# Substitutions at the interface between an antibody Fv and staphylococcal SsaA

The antibody Fv examined here covers a surface of the *Staphylococcus* secretory antigen SsaA where a helix, adjacent strands and two loops meet. This patch mixes aromatic and aliphatic side chains with arginines and accessible backbone.

Target sequence: MKFKKLLSRLLLATGIMFAGTFTYQNIEHTHVSHAASYNYYNRGQCTWWAYQRRAQLGKPVSNRWGNAKNWYYNAQRSGYRTGHIPRRYAVMQSTAGYYGHVAVVERVYNNGSILVSEYNYNVPLGYGTRYLSRSAARSYNYIY

Starting Fv: VH: EVQLLESGGGLVQPGGSLRLSCAASGFTFSDYIMHWVRQAPGKGLEWVSSIFPIVVLTYYNYKVKGRFTISRDNSKNTLYLQMNSLRAEDTAVYYCARGRSQWFDIWGQGTMVTVSS VL: DIQMTQSPSSVSASVGDRVTITCRASQGINLNLAWYQQKPGKAPKLLIYAASYLQSGVPSRFSGSGSGTDFTLTISSLQPEDFATYYCQQFLKDPFTFGQGTRLEIK

Co-folded model of the target and the binder:
Amino acid sequence: MKFKKLLSRLLLATGIMFAGTFTYQNIEHTHVSHAASYNYYNRGQCTWWAYQRRAQLGKPVSNRWGNAKNWYYNAQRSGYRTGHIPRRYAVMQSTAGYYGHVAVVERVYNNGSILVSEYNYNVPLGYGTRYLSRSAARSYNYIY
Amino acid sequence: EVQLLESGGGLVQPGGSLRLSCAASGFTFSDYIMHWVRQAPGKGLEWVSSIFPIVVLTYYNYKVKGRFTISRDNSKNTLYLQMNSLRAEDTAVYYCARGRSQWFDIWGQGTMVTVSS
Amino acid sequence: DIQMTQSPSSVSASVGDRVTITCRASQGINLNLAWYQQKPGKAPKLLIYAASYLQSGVPSRFSGSGSGTDFTLTISSLQPEDFATYYCQQFLKDPFTFGQGTRLEIK
Repeated sequence: MKFKKLLSRLLLATGIMFAGTFTYQNIEHTHVSHAASYNYYNRGQCTWWAYQRRAQLGKPVSNRWGNAKNWYYNAQRSGYRTGHIPRRYAVMQSTAGYYGHVAVVERVYNNGSILVSEYNYNVPLGYGTRYLSRSAARSYNYIY
Repeated sequence: EVQLLESGGGLVQPGGSLRLSCAASGFTFSDYIMHWVRQAPGKGLEWVSSIFPIVVLTYYNYKVKGRFTISRDNSKNTLYLQMNSLRAEDTAVYYCARGRSQWFDIWGQGTMVTVSS
Repeated sequence: DIQMTQSPSSVSASVGDRVTITCRASQGINLNLAWYQQKPGKAPKLLIYAASYLQSGVPSRFSGSGSGTDFTLTISSLQPEDFATYYCQQFLKDPFTFGQGTRLEIK
């Protein structure tokens, strides 16, 4: 009885850690390196938009990084270059809020301000853009 | 006043082509996703195509993919739909619409396309 | 395709009545639903987006609720100008499908 309960708790903790690893869904694998061929994020969410836009740009991100708040860490574990300086077409990532937020840097201006595109920030389940000052932009994480 | 005004509809034979235009005014055109939605006479609504404002990202109903091409000219505040290889089942009123997503918050009055021998 | 099924297909009601229209998706669509009103010979008009958000300029007697597969449009006190056909529409997966419509008629 006691050993069985201990084993259950160990498997749960192990299962949680393994659940945080890679999960491929709907993999079209003719041995082509399309790691992210289908967008499994929900349309209307910021993660859906960032995935979709990056795929269009030929700069794919994972379809299995979960909530936006985890994207920076999961990108690092996946070998992506990351930092705190905005670059064009980077994913801008924030851990603010319950789920975090992601956007795509569309432009970087000479004064260091940026234009980002995003979903579900000012428009519920909808598309929008924002201008951020240089100082605001440098307060976020970036996935290159 | 926010307005969308379609033009270019008419009668065309099967296999023919038409180009629809939609003139937009009263809002910042480059902030909005633009759409075409159609309605066959006496029937319900059918989404046709969408195009994003800043990026060249387009979506098509599979029924029209390969035959229809959506485009926009942000400098002219104009949305276009090039319709090729037209079929009888393409007969409908075609509405220009805008949105912040795949919902349609402002609609034009529509332009009628009739595909018939 | 995600099928959108509205119920009832038509409803006859009087001015002042409370009217509910339901919409069921063939699979989960989260909150990705919109409601439209269409009068004969006119373009549709957006009423509700993201399941429950009232579009600017739409009277507060209109409300939307639901999530997942089951959604409801409610008109709390029917007005003469509310006699029209109502459509739900999902915007989770393309093609972005509409329900077949519900005709609201004067009794």

Numbering is sequential along each chain and follows no antibody convention. Initially, heavy-chain CDR-H2 meets target W49, Q52 and R53 on the helix and Y119 and Y127 on the strands. CDR-H3 and the light chain share the target loop from V123 to G126, and the light chain also reaches target N42 and R43. All structures and binding outcomes described here are computational estimates, and none has been measured.

## Heavy-chain L57R and S101L, light-chain D94L

The first design changes heavy-chain L to R at position 57 and S to L at position 101, with light-chain D to L at position 94. Predicted affinity falls. The Fv binds in a different orientation, giving up these positions' packing against target W49, hydrogen bond to the L125 backbone and salt bridge with R43. Heavy-chain L101 instead meets target F22 and T129. The starting design remains the current lead.

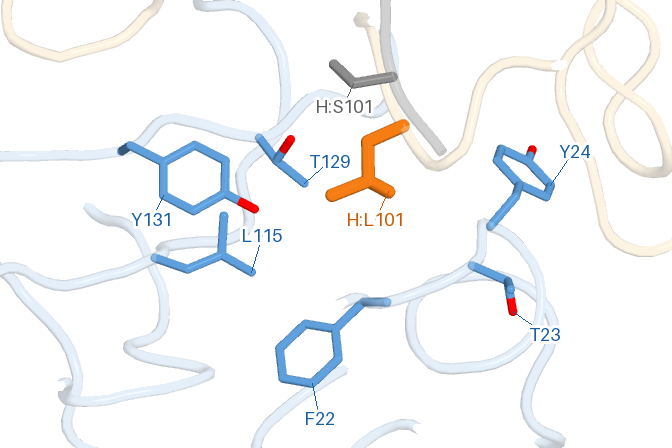
Heavy-chain S to L at position 101 is shown near target F22 and T129 (blue), with the old binder superposed on the new pose, the old side chain gray and the new one orange. Dashes in these pictures mark polar contacts in a single prediction; the text follows the consensus of the predictions, so the two can differ.

## Heavy-chain Y59N, light-chain Y53R and D94H

Heavy-chain Y to N at position 59, with light-chain Y to R at position 53 and D to H at position 94, is predicted to be strongly deleterious. The original residues hydrogen-bond to target Q52, rest against P124 and pair with R43, respectively. No reliable pose emerges for the variant, so disruption of these contacts is only a plausible explanation.

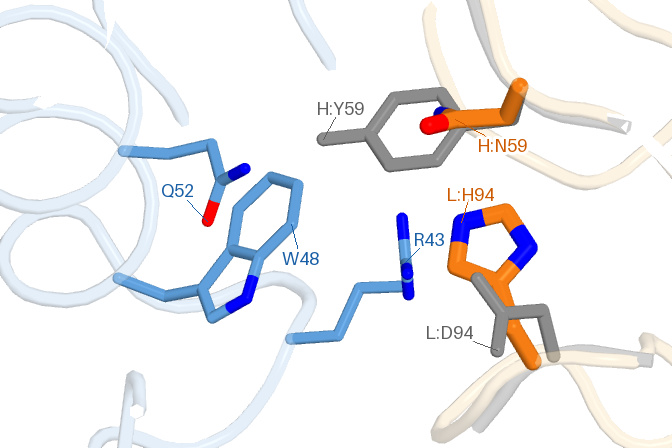
Heavy-chain Y to N at position 59 and light-chain D to H at position 94 are overlaid on the earlier pose, near target R43, W48 and Q52.

## Heavy-chain F52Y, V55D and R100H

With heavy-chain F to Y at position 52, V to D at position 55 and R to H at position 100, predicted binding is essentially unchanged. The new residues add hydrogen bonds to target Y119, Q56 and Y127 and a salt bridge to R53, while light-chain D94 loses its bridge to target R43. That loss and the cost of desolvating polar groups may offset the gains. The substitutions are not retained.

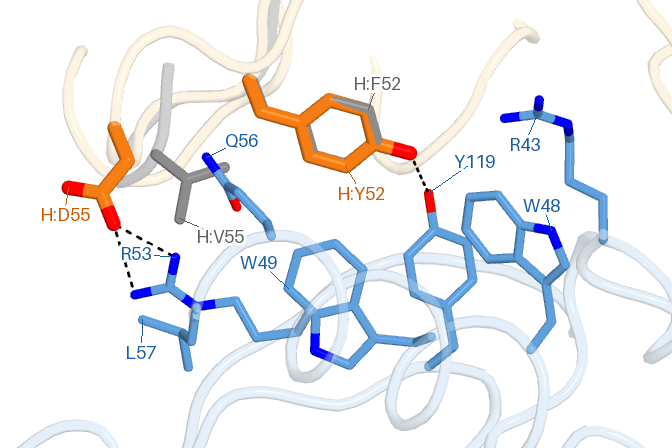
Heavy-chain F to Y at position 52 and V to D at position 55 appear near target R53 and Y119, with the old binder superposed on the new pose.

## Heavy-chain V56H and W103V, light-chain A50F

This design combines heavy-chain V to H at position 56 and W to V at position 103 with light-chain A to F at position 50. It greatly underperforms the current lead in silico and cannot be placed with confidence. In the lead, heavy-chain W103 covers target V123, L125 and G126, and light-chain A50 also contacts L125. Valine may leave a cavity there, and phenylalanine may crowd the loop.

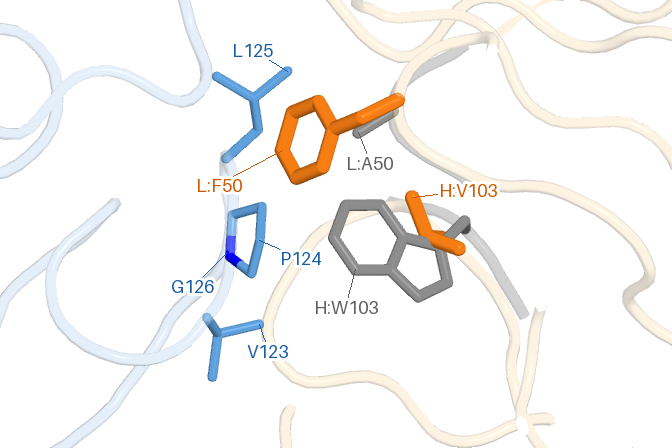
Light-chain A to F at position 50 and heavy-chain W to V at position 103 are overlaid on the earlier pose, beside target V123 to G126.

## Heavy-chain Q102F

On changing heavy-chain Q to F at position 102, predicted affinity rises sharply. Glutamine only grazes target R43, whereas phenylalanine packs against it, and neighbouring heavy-chain S101 gains packing and a hydrogen bond with target Y119. An aromatic face suits arginine's flat, charged group and aliphatic stem, and may also help seat CDR-H3. This design becomes the current lead.

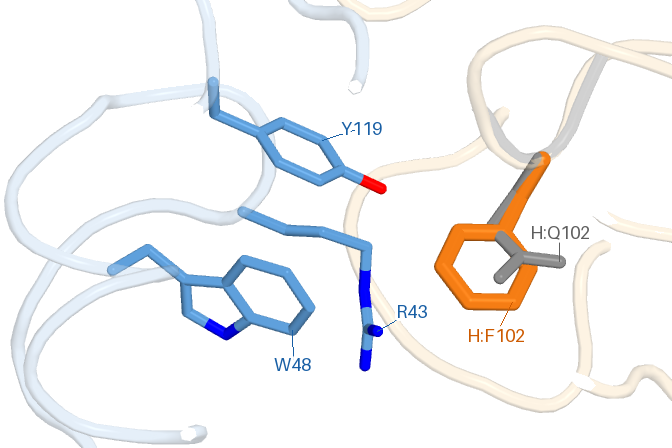
Heavy-chain Q to F at position 102 is shown with target R43, W48 and Y119.

## Heavy-chain V55D and V56S, light-chain N30Y

Heavy-chain V to D at position 55 and V to S at position 56, together with light-chain N to Y at position 30, are expected to enhance affinity. Heavy-chain D55 replaces packing against target R53 with a salt bridge, and its backbone hydrogen-bonds to target Q56, while heavy-chain S56 stays peripheral. Light-chain Y30 lies against target N42, which asparagine scarcely reaches. Either charge pairing or the added ring could be responsible, and all three substitutions enter the current lead.

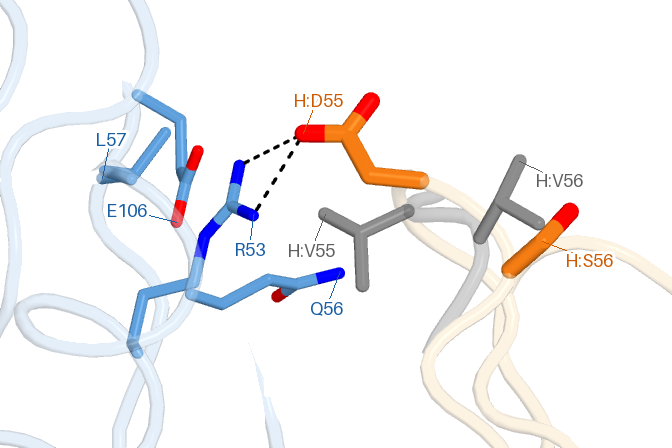
Heavy-chain V to D at position 55 and V to S at position 56 appear near target R53 and Q56.

## Heavy-chain F52G and L57I, light-chain D94E

The combination of heavy-chain F to G at position 52, heavy-chain L to I at position 57 and light-chain D to E at position 94 is predicted to be neutral. Glycine gives up contacts with target W48, W49, Y119 and Y127, and isoleucine trades W49 for Q52. The longer glutamate forms a salt bridge with target R43, perhaps compensating. The current lead stands.

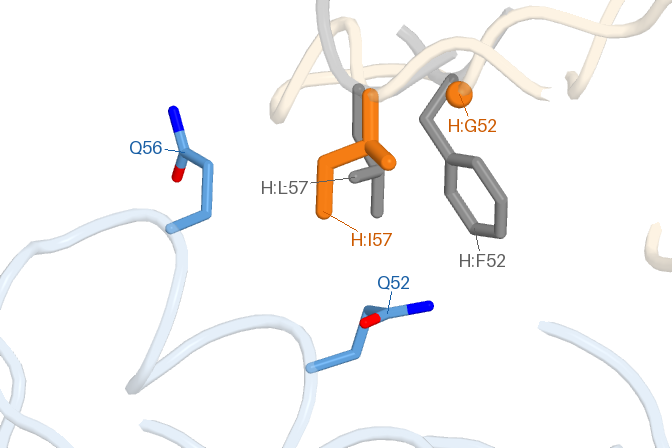
Heavy-chain L to I at position 57 and F to G at position 52 are shown with target Q52 and Q56, the old binder superposed on the new pose.

## Heavy-chain D31L and W103R, light-chain Y49I

Changing heavy-chain D to L at position 31 and W to R at position 103, plus light-chain Y to I at position 49, greatly reduces predicted binding. Arginine hydrogen-bonds to the backbone of target P124 and L125 in place of tryptophan's packing on V123 and L125, and isoleucine loses contact with P124. Hydrogen bonds to target Y119 and R43 also disappear. Polar contacts seem a poor replacement for covering this nonpolar loop.

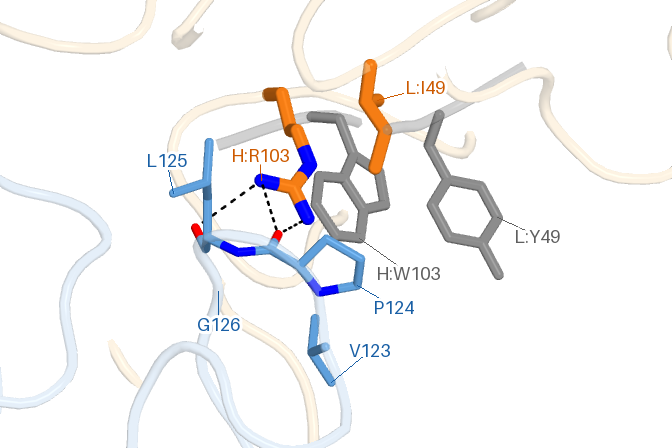
Heavy-chain W to R at position 103 and light-chain Y to I at position 49 appear beside target V123 to G126.

## Heavy-chain I54V, R100Y and F102D

Here the heavy chain carries I to V at position 54, R to Y at position 100 and F to D at position 102, and predicted affinity falls steeply. The first two positions keep their contacts. Aspartate forms a salt bridge with target R43, but the ring's packing is gone, heavy-chain S101 releases target Y119, and light-chain L92 loses its hydrogen bond to R43. Given the earlier single substitution, removal of the phenylalanine is the likeliest cause.

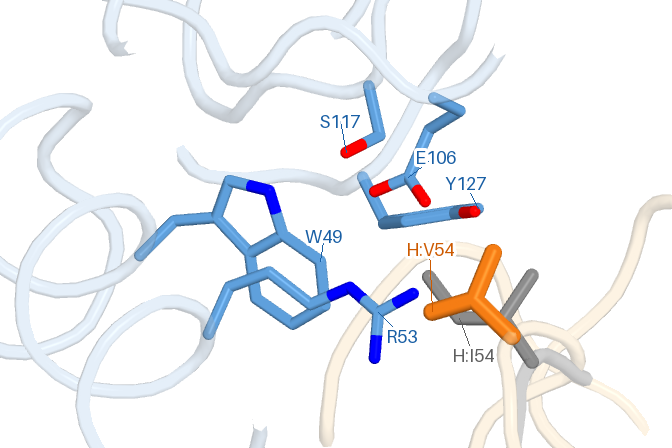
Heavy-chain I to V at position 54 is shown with target W49, R53 and E106.

## Heavy-chain P53L and Y59L, light-chain F91W

A design with heavy-chain P to L at position 53 and Y to L at position 59, and light-chain F to W at position 91, underperforms markedly in silico. Heavy-chain L53 and light-chain W91 preserve contact with target Y127 and L125, but heavy-chain L59 loses tyrosine's packing against target W48. The pose shifts, and CDR-H2 sheds contacts with target R53 and Q56, suggesting a poorer fit along the helix despite gains elsewhere.

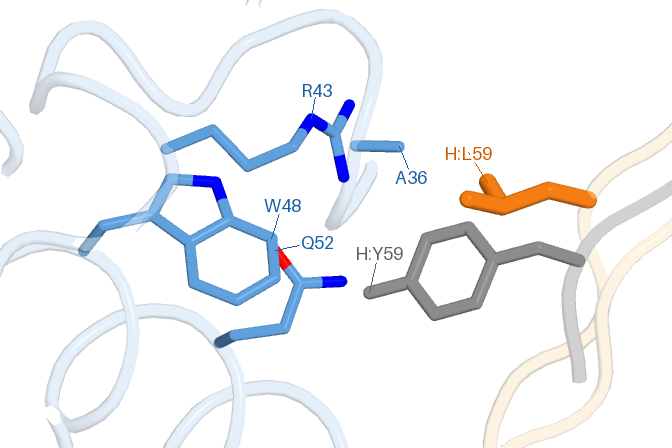
Heavy-chain Y to L at position 59 appears with target R43, W48 and Q52.

## Heavy-chain S56D, Y59I and S101G

Heavy-chain S to D at position 56, Y to I at position 59 and S to G at position 101 are together expected to reduce affinity severely. Position 56 remains marginal to the interface. Isoleucine loses the packing against target W48, and glycine lacks the hydroxyl that bonds to target Y119 and the L125 backbone. Either loss could contribute.

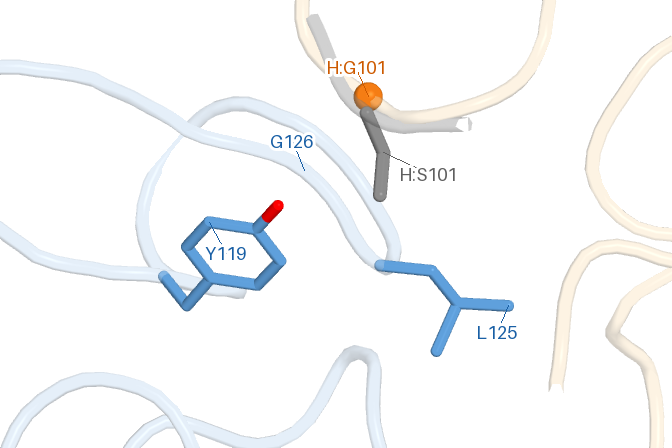
Heavy-chain S to G at position 101 is shown beside target Y119, L125 and G126.

## Heavy-chain S101D and W103S, light-chain N32E

With heavy-chain S to D at position 101 and W to S at position 103, and light-chain N to E at position 32, predicted binding is greatly reduced. The variant's pose is too uncertain to interpret. The lead's structure suggests that it removes hydrophobic cover from target V123 and L125 and puts carboxylates, which cannot donate hydrogen bonds, beside the L125 and R43 backbones.

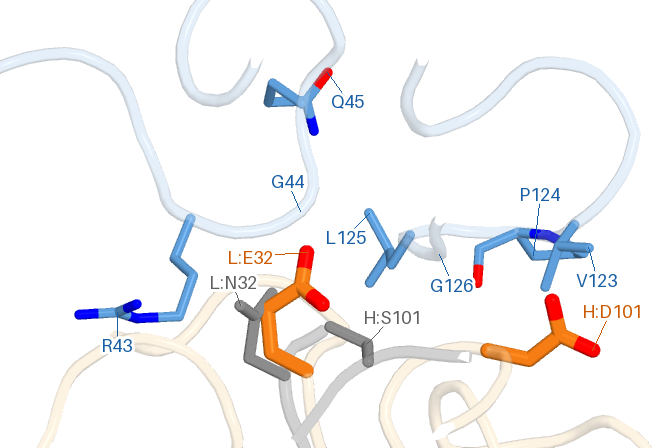
Heavy-chain S to D at position 101 and light-chain N to E at position 32 are overlaid on the earlier pose, near target R43 and L125.

## Heavy-chain L57E and S101T, light-chain N32D

Introducing heavy-chain L to E at position 57 and S to T at position 101, alongside light-chain N to D at position 32, is predicted to be highly deleterious. The Fv relocates, with glutamate pairing with target R134 and R138, threonine bonding to S139, and aspartate reaching Y121 and R130. These new contacts may simply reflect a poor fit at the original site.

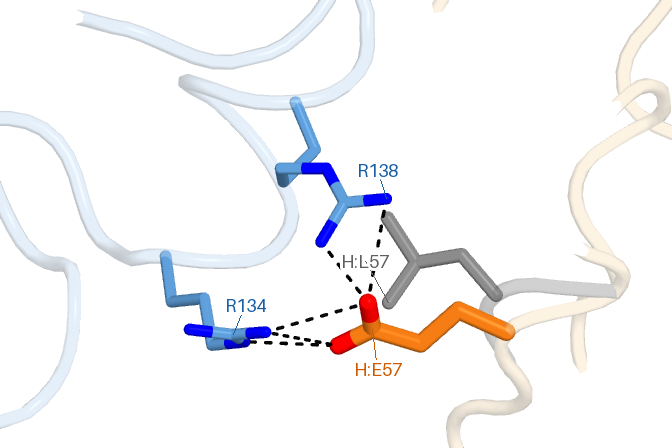
Heavy-chain L to E at position 57 appears with target R134 and R138, the old binder superposed on the new pose.

## Heavy-chain I54V and L57I, light-chain L92Y

After heavy-chain I to V at position 54 and L to I at position 57, with light-chain L to Y at position 92, predicted affinity falls. All three positions keep their partners, tyrosine adds packing against target N42, and light-chain D94 regains its salt bridge. Heavy-chain S101 loses its hydrogen bond to target L125, but the contacts do not clearly explain the decline.

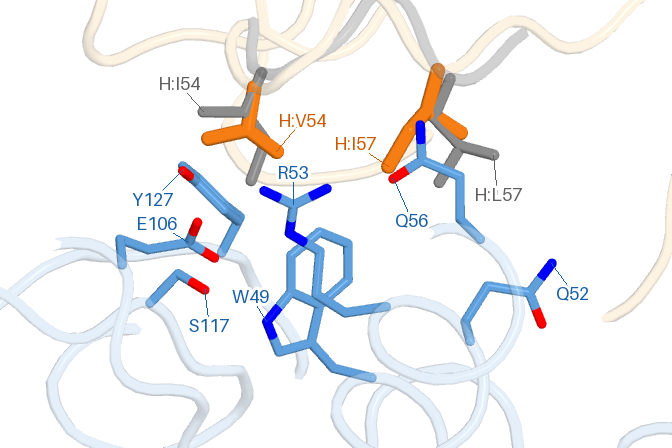
Heavy-chain I to V at position 54 and L to I at position 57 are shown near target W49, R53 and Q56.

## Heavy-chain I33F, F52G and L57I

With heavy-chain I to F at position 33, F to G at position 52 and L to I at position 57, the design outperforms the current lead in silico and replaces it. Heavy-chain F33 packs against target Y119, which isoleucine only brushes. Heavy-chain G52 makes no persistent contact, and I57 meets target Q52 and Q56. Heavy-chain D55 exchanges its polar bonds for packing on target W49 and Q56. The same substitutions at 52 and 57 are predicted to be neutral alongside light-chain E94, so the new ring may help by taking over part of the old ring's role, although it is never tested alone.

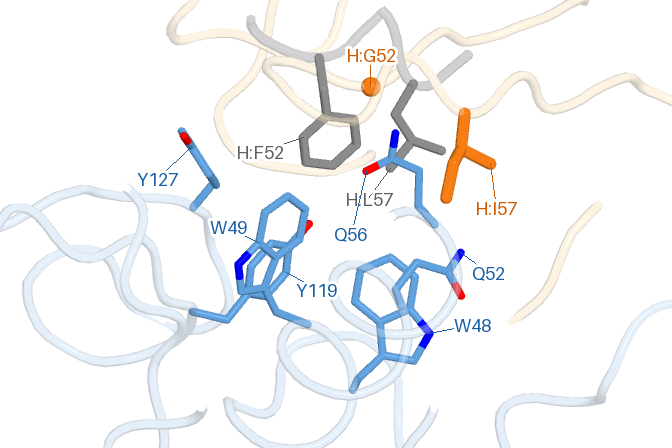
Heavy-chain L to I at position 57 and F to G at position 52 appear with target W49, Q52, Q56 and Y119.

## The resulting design and the preferences of SsaA

This last design is the best overall, with predicted binding much improved over the start. It carries heavy-chain F33, G52, D55, S56, I57 and F102, and light-chain Y30.

Final Fv: VH: EVQLLESGGGLVQPGGSLRLSCAASGFTFSDYFMHWVRQAPGKGLEWVSSIGPIDSITYYNYKVKGRFTISRDNSKNTLYLQMNSLRAEDTAVYYCARGRSFWFDIWGQGTMVTVSS VL: DIQMTQSPSSVSASVGDRVTITCRASQGIYLNLAWYQQKPGKAPKLLIYAASYLQSGVPSRFSGSGSGTDFTLTISSLQPEDFATYYCQQFLKDPFTFGQGTRLEIK

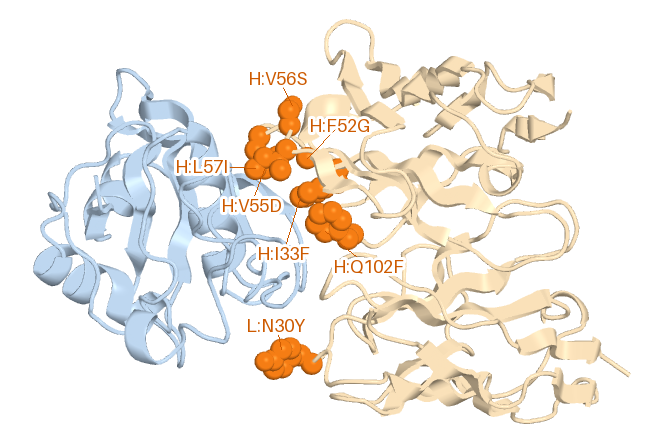
The whole final complex is shown with the target pale blue, the binder pale orange and side chains that differ from the start as orange spheres.

The predictions favor aromatic packing supported by well-placed hydrogen bonds. The clearest case is phenylalanine at heavy-chain position 102, against target R43 and W48, the only substitution tested alone. Evidence from combined substitutions favors heavy-chain W103 and light-chain Y49, Y53 and the small A50 around the target's V123 to G126 loop. It also supports neutral hydrogen-bonding side chains: heavy-chain S101 at target Y119, heavy-chain Y59 at target Q52, and light-chain N32 at the target R43 backbone. Heavy-chain F33 at target Y119, heavy-chain D55 at the helix and light-chain Y30 at target N42 each accompany a predicted gain.

Heavy-chain position 52 appears tolerant, and heavy-chain position 100 keeps its backbone bond to target Y127 with each side chain tried. The predictions disfavor designs that strip aromatic cover from the nonpolar loop, replace heavy-chain Y59 or S101, or place acidic residues at heavy-chain 101 or 102 or light-chain 32. On this surface, an added salt bridge is not by itself a reliable sign of higher predicted affinity.